# Remodelling a minibinder against a Bifidobacterium DUF5680 protein

The target is a DUF5680 domain-containing protein from an unclassified Bifidobacterium.

Target sequence: MISTSLSSFLVSAKAATYAAEKPVTFEPAFPGSHEFRFAKDNLHYRDIYYGSLHFAGQEIVEDESRAMWSMVYSGGILSNSTNPDNKNRDGNATEIYRFLKLALRKVSSDAPYRGPASFEAGEYRYTNRYIGDISDFSGEETIYAGSLPVYHLHYSGGSLQ

Starting binder: SLFDLPEEEQRKVRREFGKLAREMMRLNLEAGDKGFTPEQAKAYMALIRKMEEVFREARRRGS

Modelled complex:
């Protein structure tokens, strides 16, 4: 019951924040960080991260000011994918992150952490695997340009109660 | 990869991330809308570096 409600809330929060066309941004906790917020009923969501090509952050859900759930993550563009001597357009970080956003828009309540198990567009392929459930999980997502991994991120999270 | 580790090692990694997540969250909630003091920012960045170190080592061991 509670985890179903949390799952739906997370899908809504992600659709309104980093997956949205016009996400509402907030003043960062310190220079160089970025923050998104979303609230519905008694639940409040924050996503705080920093970095660009490589980034790390945390999502937090509070229930009436009581922290109940969190997910930490770290990842980004793999170093060999942006080599200037490589004329392959698949090494373009901007293009990779645009594709990532498309994949993350496919998030569902069954696994409301990142994107779907797989997603493809053009020459890019997104994969996502996890173990556990919404109360205690870890996962990894990868983007491939053809057969070449160009992006990787690890995440871990669960209930704080 | 993380999934190539034995199950016991996977649980240890999740527990370590859980501890880091709680400390990161505490700092964020304490700061609220006021932003971090220099000491809080330094502590938070140390937690981030530790989180990334745990991730790197889990990847190496799982390969």
């Amino acid at each position: 019951m509670i985890s179903t409600s949390l799952s739906s809330f997370l899908v809504s929060a992600k659709a309104a924040t980093y997956a949205a066309e016009k996400p509402v941004t907030f003043e960062p906790a310190f220079p160089g960080s970025h923050e998104f917020r979303f609230a519905k009923d008694n639940l409040h969501y924050r996503d705080i991260y920093y970095g660009s090509l490589h980034f790390a952050g945390q999502e937090i859900v509070e229930d009436e000011s009581r922290a109940m759930w969190s997910m930490v993550y770290s990842g980004g563009i793999l170093s060999n994918s942006t080599n200037p001597d490589n004329k392959n357009r698949d090494g373009n970080a901007t293009e990779i992150y645009r594709f990532l956003k498309l994949a993350l828009r496919k998030v569902s309540s069954d696994a409301p952490y990142r994107g779907p198990a797989s997603f493809e567009a053009g020459e890019y392929r997104y994969t996502n695997r996890y173990i556990g459930d919404i109360s205690d999980f870890s996962g990894e997502e990868t983007i491939y340009a053809g057969s070449l991994p160009v992006y990787h991120l690890h995440y871990s999270g669960g209930s704080l109660q | 990869s993380l999934f190539d580790l034995p199950e016991e090692e996977q649980r240890k990694v999740r527990r370590e991330f859980g501890k880091l997540a709680r400390e990161m969250m505490r700092l964020n909630l304490e700061a609220g809308d006021k932003g971090f003091t220099p000491e809080q920012a330094k502590a938070y960045m140390a937690l981030i570096r530790k989180m990334e170190e745990v991730f790197r080592e889990a990847r190496r061991r799982g390969s």

All structures and outcomes here are computed predictions, untested by experiment.

## 1. Leu2Asn + Phe17Ser + Gly32Tyr

In the starting binder, our first working design, Leu2 rests on target His154, Phe17 covers target Val72 and Ser156, and Gly32 grazes target Arg37 and Arg46. This mutant is predicted to be a weaker binder.

The binder shifts, and Asn2, Ser17 and Tyr32 all form hydrogen bonds, with partners including target Tyr130, Ser138 and Arg46, respectively. These apparently cannot repay the lost nonpolar packing.

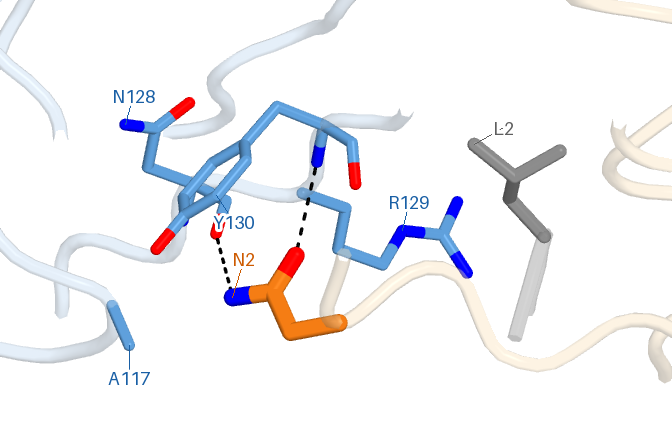
Leu2Asn near target Asn128, Arg129 and Tyr130, with the old binder laid onto the new pose (old side chain gray, new orange, target blue). In every panel, a dashed line is a polar contact in that particular model; the description keeps to bonds found in a majority of the models.

## 2. Tyr44Asn + Phe55Leu

On the binder's second helix, Tyr44 meets target Phe30 and Phe55 meets target His154. The mutant should bind far less avidly than the working design.

No reliable pose emerges. Two aromatic contacts go at once, and either could matter.

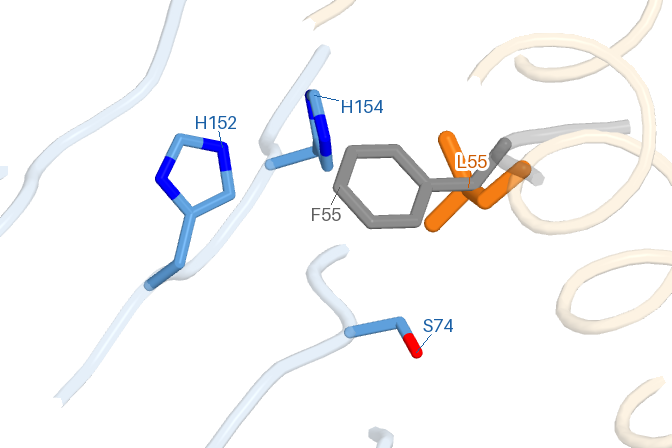
Phe55Leu near target Ser74, His152 and His154.

## 3. Arg14Met + Phe36Leu

Binder Arg14 forms a salt bridge with target Asp136, while Phe36, in the loop between the helices, lies against target Ala29 and Phe30. The predicted outcome is a loss of affinity.

Met14 still packs but cannot pair charges. Leu36 moves to target Tyr50, giving up a backbone hydrogen bond to Ala29. Either change may contribute.

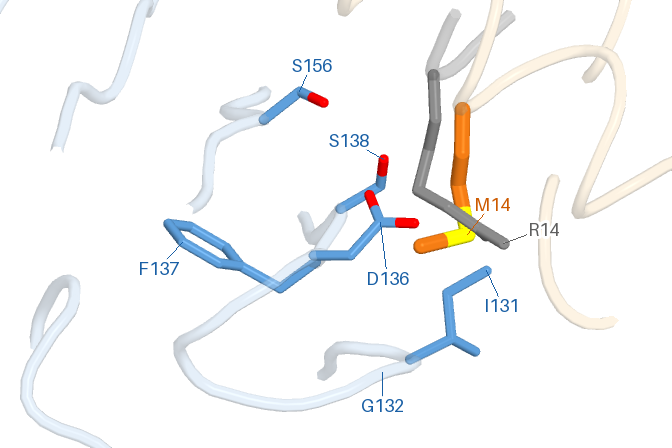
Arg14Met near target Asp136, Phe137 and Ser138.

## 4. Phe17Gly + Glu52Asn + Arg59Lys

Binder Phe17 covers target Val72 and Ser156; Glu52 and Arg59 hydrogen-bond to target Ser74 and His152, respectively. The model suggests that these replacements loosen binding.

Asn52 keeps its bond, but Gly17 and Lys59 hardly reach the target. Stripping away the side chain at 17 probably costs packing and helix stability.

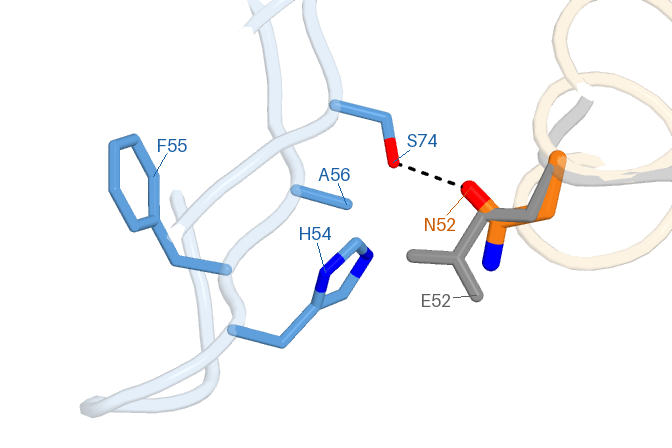
Glu52Asn near target His54, Ala56 and Ser74.

## 5. Phe17Tyr + Leu29Met + Arg59Asn

Alongside the Phe17 and Arg59 contacts just described, binder Leu29 skims target Arg46, Glu62 and Ala67. With these replacements, binding is expected to weaken.

Met29 reaches target Glu62, but Tyr17 loses Val72 and Asn59 loses His152. An added hydroxyl may suit the nonpolar Val72 patch poorly.

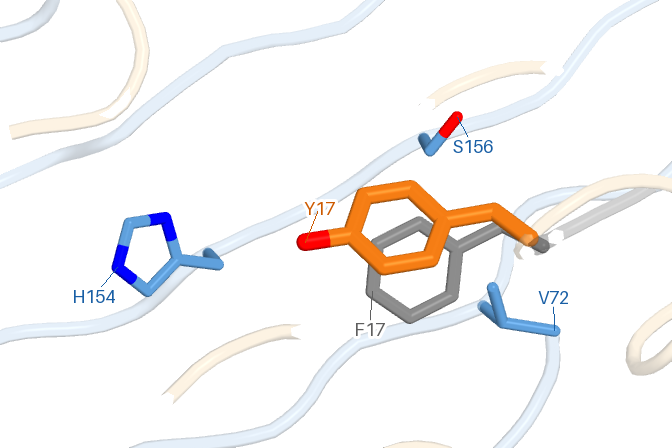
Phe17Tyr near target Val72, His154 and Ser156.

## 6. Arg22Leu + Met24Leu + Phe55Lys

Binder Arg22 hydrogen-bonds to the backbone of target Leu160, Met24 lies on target Gln58 and Val72, and Phe55 on target His154. The combination is predicted to reduce affinity sharply.

The model cannot place the binder confidently. Putting a charge where a ring packed is one plausible cause.

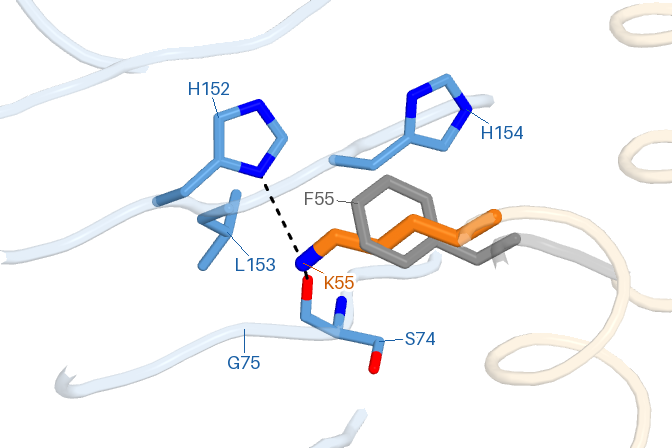
Phe55Lys near target Ser74, His152 and His154.

## 7. Phe17Leu + Asn28Asp

Both positions lie on the binder's first helix, Phe17 against target Val72 and Ser156, and Asn28 against target Ile48. This mutant is predicted to be a much stronger binder and becomes the working design.

Asp28 forms a salt bridge with target Arg46 and touches Ile60. Leu17 keeps both of the ring's contacts, and binder Phe55 now also reaches target Ser156. Charge pairing and a compact hydrophobe may both help, though their shares cannot be separated.

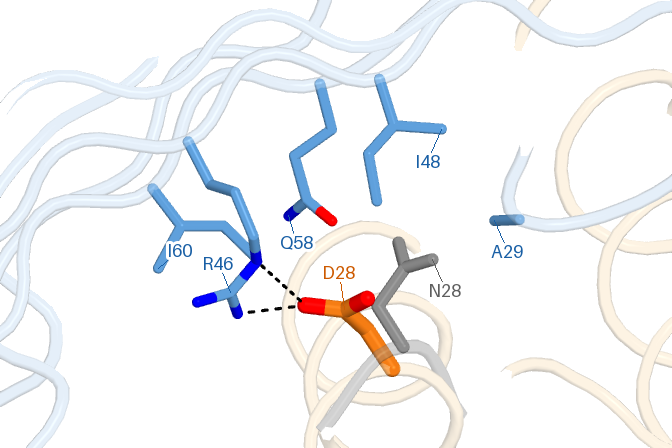
Asn28Asp near target Arg46, Ile48 and Ile60.

## 8. Tyr44Phe + Phe55Tyr + Arg59Tyr

Binder Tyr44 touches target Phe30, and Arg59 touches target His152 and His154. Phe55 now nestles among target Val72, Tyr73, Ser74, His154, Tyr155 and Ser156. The mutant should bind far less avidly than the working design.

No dependable pose is found. The enclosed site at 55 may lack room for even a hydroxyl, although the other replacements could be responsible.

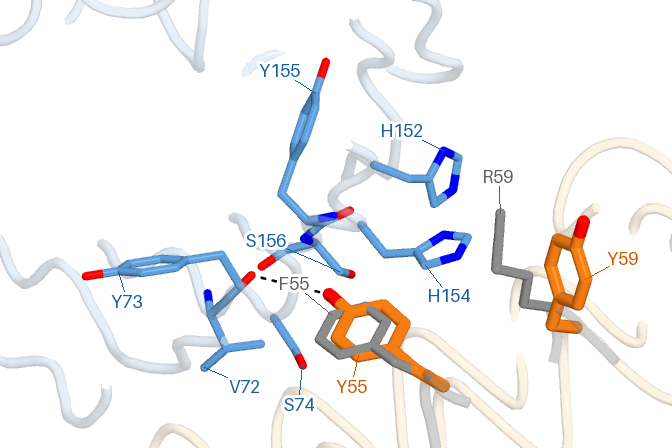
Phe55Tyr + Arg59Tyr near target Val72, Ser74, His152 and His154.

## 9. Arg22Tyr + Phe36Gln + Glu52Gln

Binder Arg22 now only brushes the target, Phe36 engages target Ala29 and Phe30, and Glu52 hydrogen-bonds to target His54. The computed result is a drop in affinity.

Tyr22 finds no steady partner, and Gln36 and Gln52 lose their predecessors' hydrogen bonds. Polar glutamine is probably a poorer cover for target Phe30.

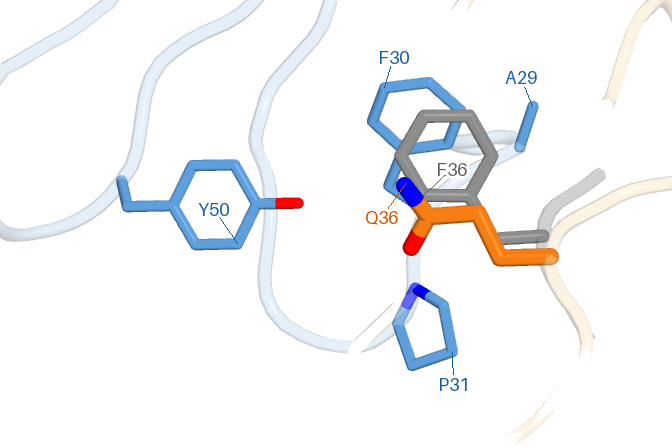
Phe36Gln near target Ala29, Phe30 and Tyr50.

## 10. Met45Trp + Glu52Leu

Binder Met45 packs against target Phe30 and Tyr50, and Glu52 against target Ala56, beside its bond to His54. The model suggests that this pair greatly loosens binding.

The pose becomes uncertain. Tryptophan may be too bulky beside the two target rings, but Leu52 cannot be cleared.

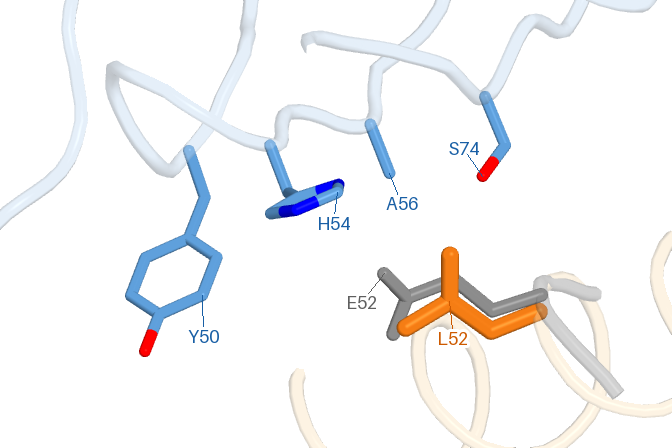
Glu52Leu near target Tyr50, His54 and Ala56.

## 11. Leu2Gln + Phe55Leu

Binder Leu2 is now marginal to the interface, whereas Phe55 fills the site between target Val72 and His154. With both replaced, binding is expected to weaken severely.

Again there is no trustworthy pose. Since Leu2 contributes little contact, the likelier cause is that leucine cannot substitute for the flat ring at 55.

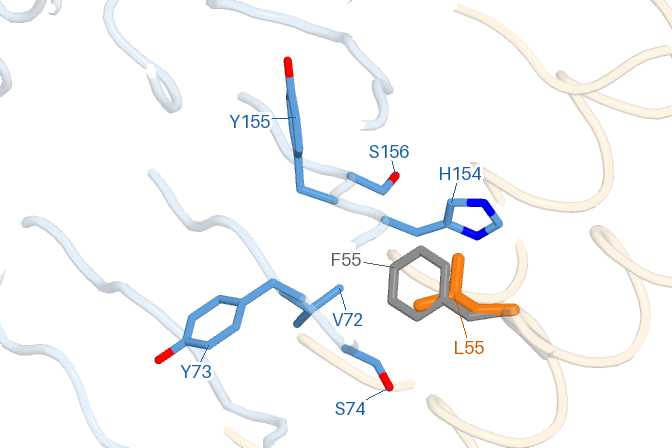
Phe55Leu near target Val72, His154 and Tyr155, with the mutant laid onto the earlier design's pose.

## 12. Met24Glu + Phe36Asp

Binder Met24 covers target Gln58 and Val72, and Phe36 covers target Phe30. These replacements are predicted to be strongly affinity-reducing.

The binder has no convincing placement. Both put carboxylates against nonpolar surface, where shedding water is likely to be costly.

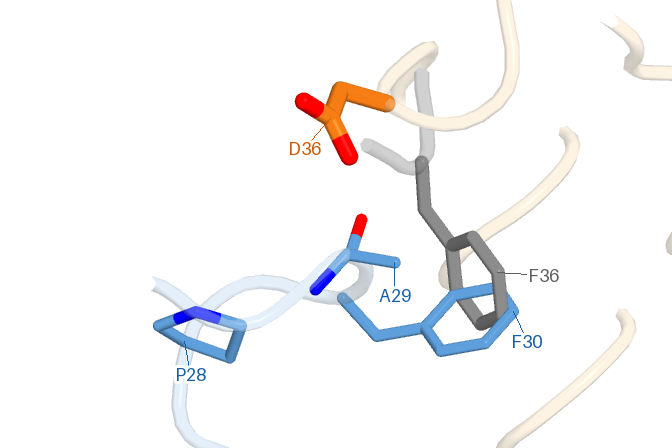
Phe36Asp near target Pro28, Ala29 and Phe30.

## 13. Gly35Ser + Glu52Asn + Arg59Leu

Binder Gly35 grazes target Ala29, while Glu52 and Arg59 hydrogen-bond to target His54 and His152, respectively. This mutant is modelled as a much weaker binder.

The pose shifts. Ser35 bonds to the backbone of target Pro28, Asn52 switches to Ser74, and Leu59 retains only His154. The binder's loop may need glycine's flexibility, but the contacts alone do not explain so large a loss.

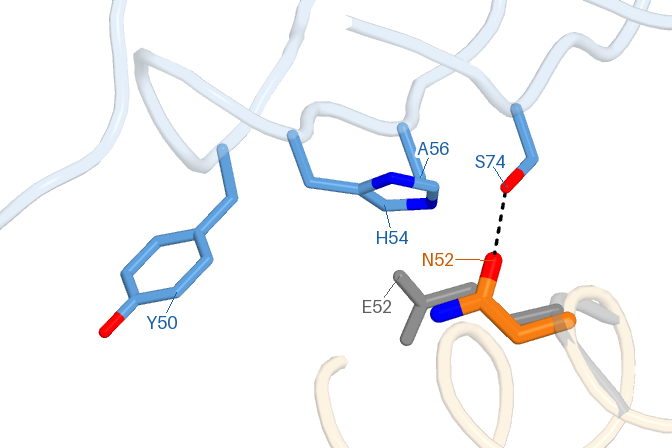
Glu52Asn near target His54, Ala56 and Ser74.

## 14. Ala21Glu + Arg22Gly + Arg49Leu

The backbone of binder Ala21 hydrogen-bonds to target Gln58; Arg22 and Arg49 make little or no contact. The mutant should bind much less avidly than the working design.

Glu21 adds a bond to target Ser70 but presses its charged side chain against Val72, and binder Asp28 ends up near the like-charged target Glu62. Gly22 may also destabilize the helix.

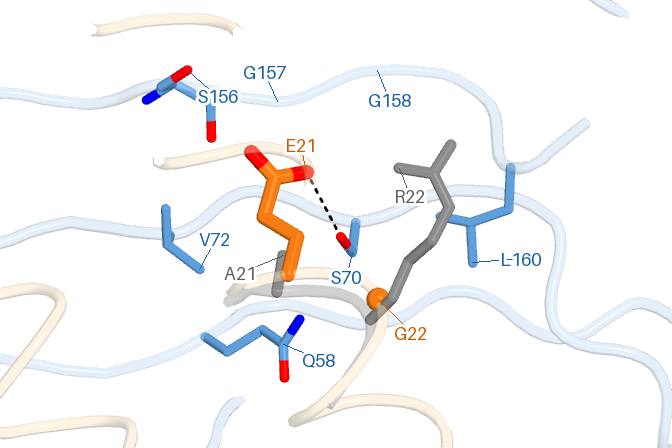
Ala21Glu + Arg22Gly near target Gln58, Ser70, Val72 and Leu160.

## 15. Met25Gly + Phe36Tyr

Binder Met25 lies across target Ile60, Ala67 and Leu160, and Phe36 on target Phe30. The predicted outcome is essentially no change, and the working design stays.

Tyr36 preserves the ring packing and the backbone bond to target Ala29. Gly25 gives up most of its contacts, so they are either dispensable or offset by gains elsewhere.

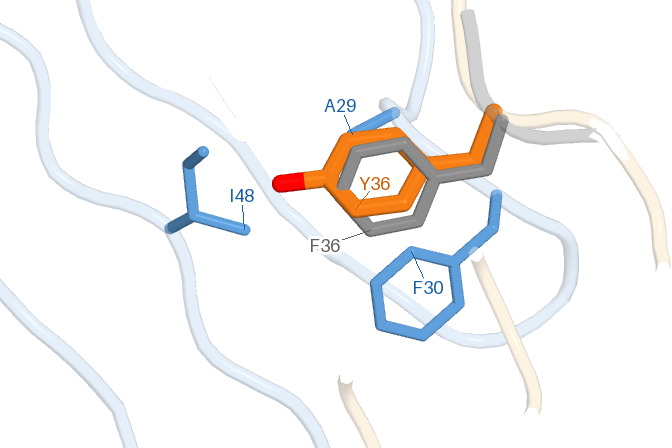
Phe36Tyr near target Ala29, Phe30 and Ile48.

## 16. Leu27Ile + Met45Leu + Arg59Asp

Binder Leu27 has no steady target contact, Met45 meets target Phe30 and Tyr50, and Arg59 meets target His152 and His154. The model suggests that this mutant tightens binding, and it becomes the working design.

Ile27 stays off the interface and Leu45 keeps both aromatic partners. Asp59 loses His152 and sits near the like-charged target Glu140, while binder Ser1 gains a hydrogen bond to target Arg129. Leucine may fit better at 45, but the contacts do not clearly explain the gain.

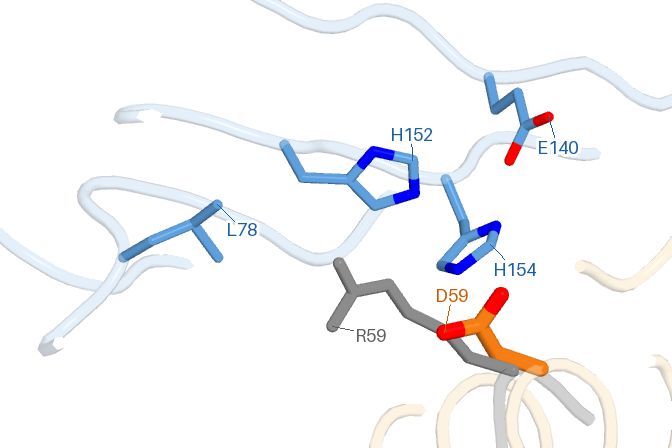
Arg59Asp near target Glu140, His152 and His154.

## 17. Phe36Met + Glu52Ala + Asp59Ala

Binder Phe36 touches target Ala29, Phe30 and Ile48, Glu52 touches target Ala56, and Asp59 touches target His154. With these replacements, binding is expected to stay about the same, so they are not kept.

Met36 still covers Ala29 and Phe30, though without the backbone bond. Ala52 makes little contact, and Ala59 removes the charge beside target Glu140. Neither acid appears essential, although gains and losses could cancel.

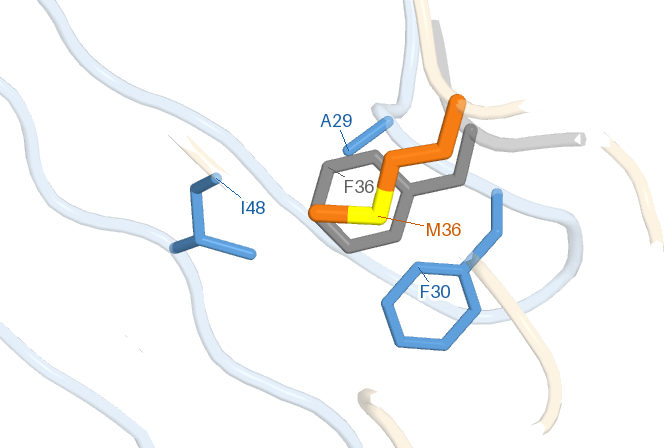
Phe36Met near target Ala29, Phe30 and Ile48.

## 18. Arg14Leu + Leu29Pro

Binder Arg14 pairs with target Asp136, and Leu29 rests on target Glu62. The combination is predicted to lower affinity greatly.

Leu14 cannot form the salt bridge. Pro29 moves against target Arg46, and binder Asp28 loses its bridge to that residue, perhaps because proline distorts the helix.

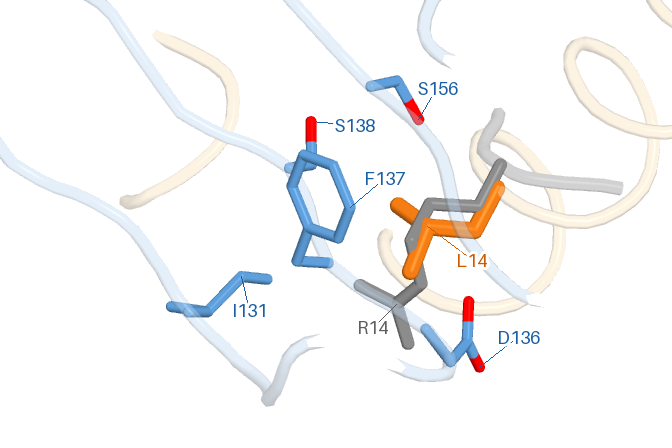
Arg14Leu near target Asp136, Phe137 and Ser138.

## The resulting design

The best design is mutant 16, carrying Phe17Leu + Leu27Ile + Asn28Asp + Met45Leu + Arg59Asp. It is predicted to bind far better than the starting binder, with a confidently modelled interface.

Final sequence: SLFDLPEEEQRKVRRELGKLAREMMRIDLEAGDKGFTPEQAKAYLALIRKMEEVFREADRRGS

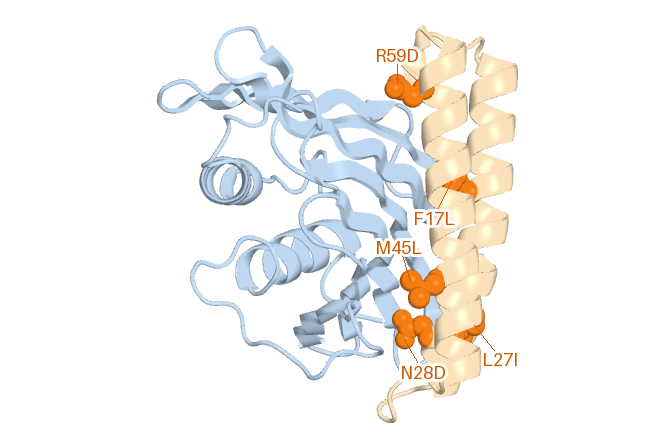
The whole final complex, with the target pale blue, the binder pale orange and side chains that differ from the start as orange spheres.

## What this target wants

The predictions favor a nonpolar core on the target's strands around Val72, His154 and Ser156, supplied by binder Phe55, Met24 and Leu17. Every mutant that replaces Phe55 or Met24 loses its pose, though none changes either alone.

Around target Phe30 and Tyr50, they favor leucine at binder position 45, the retained Tyr44, and phenylalanine, tyrosine or methionine at 36. Two salt bridges flank the core: binder Arg14 to target Asp136, and binder Asp28 to target Arg46. Binder positions 25, 52 and 59 appear less demanding.

The predictions argue against charges at binder positions 21, 24, 36 and 55, tryptophan at 45, and proline beside Asp28. Extra hydrogen bonds do not appear to compensate for disturbed packing.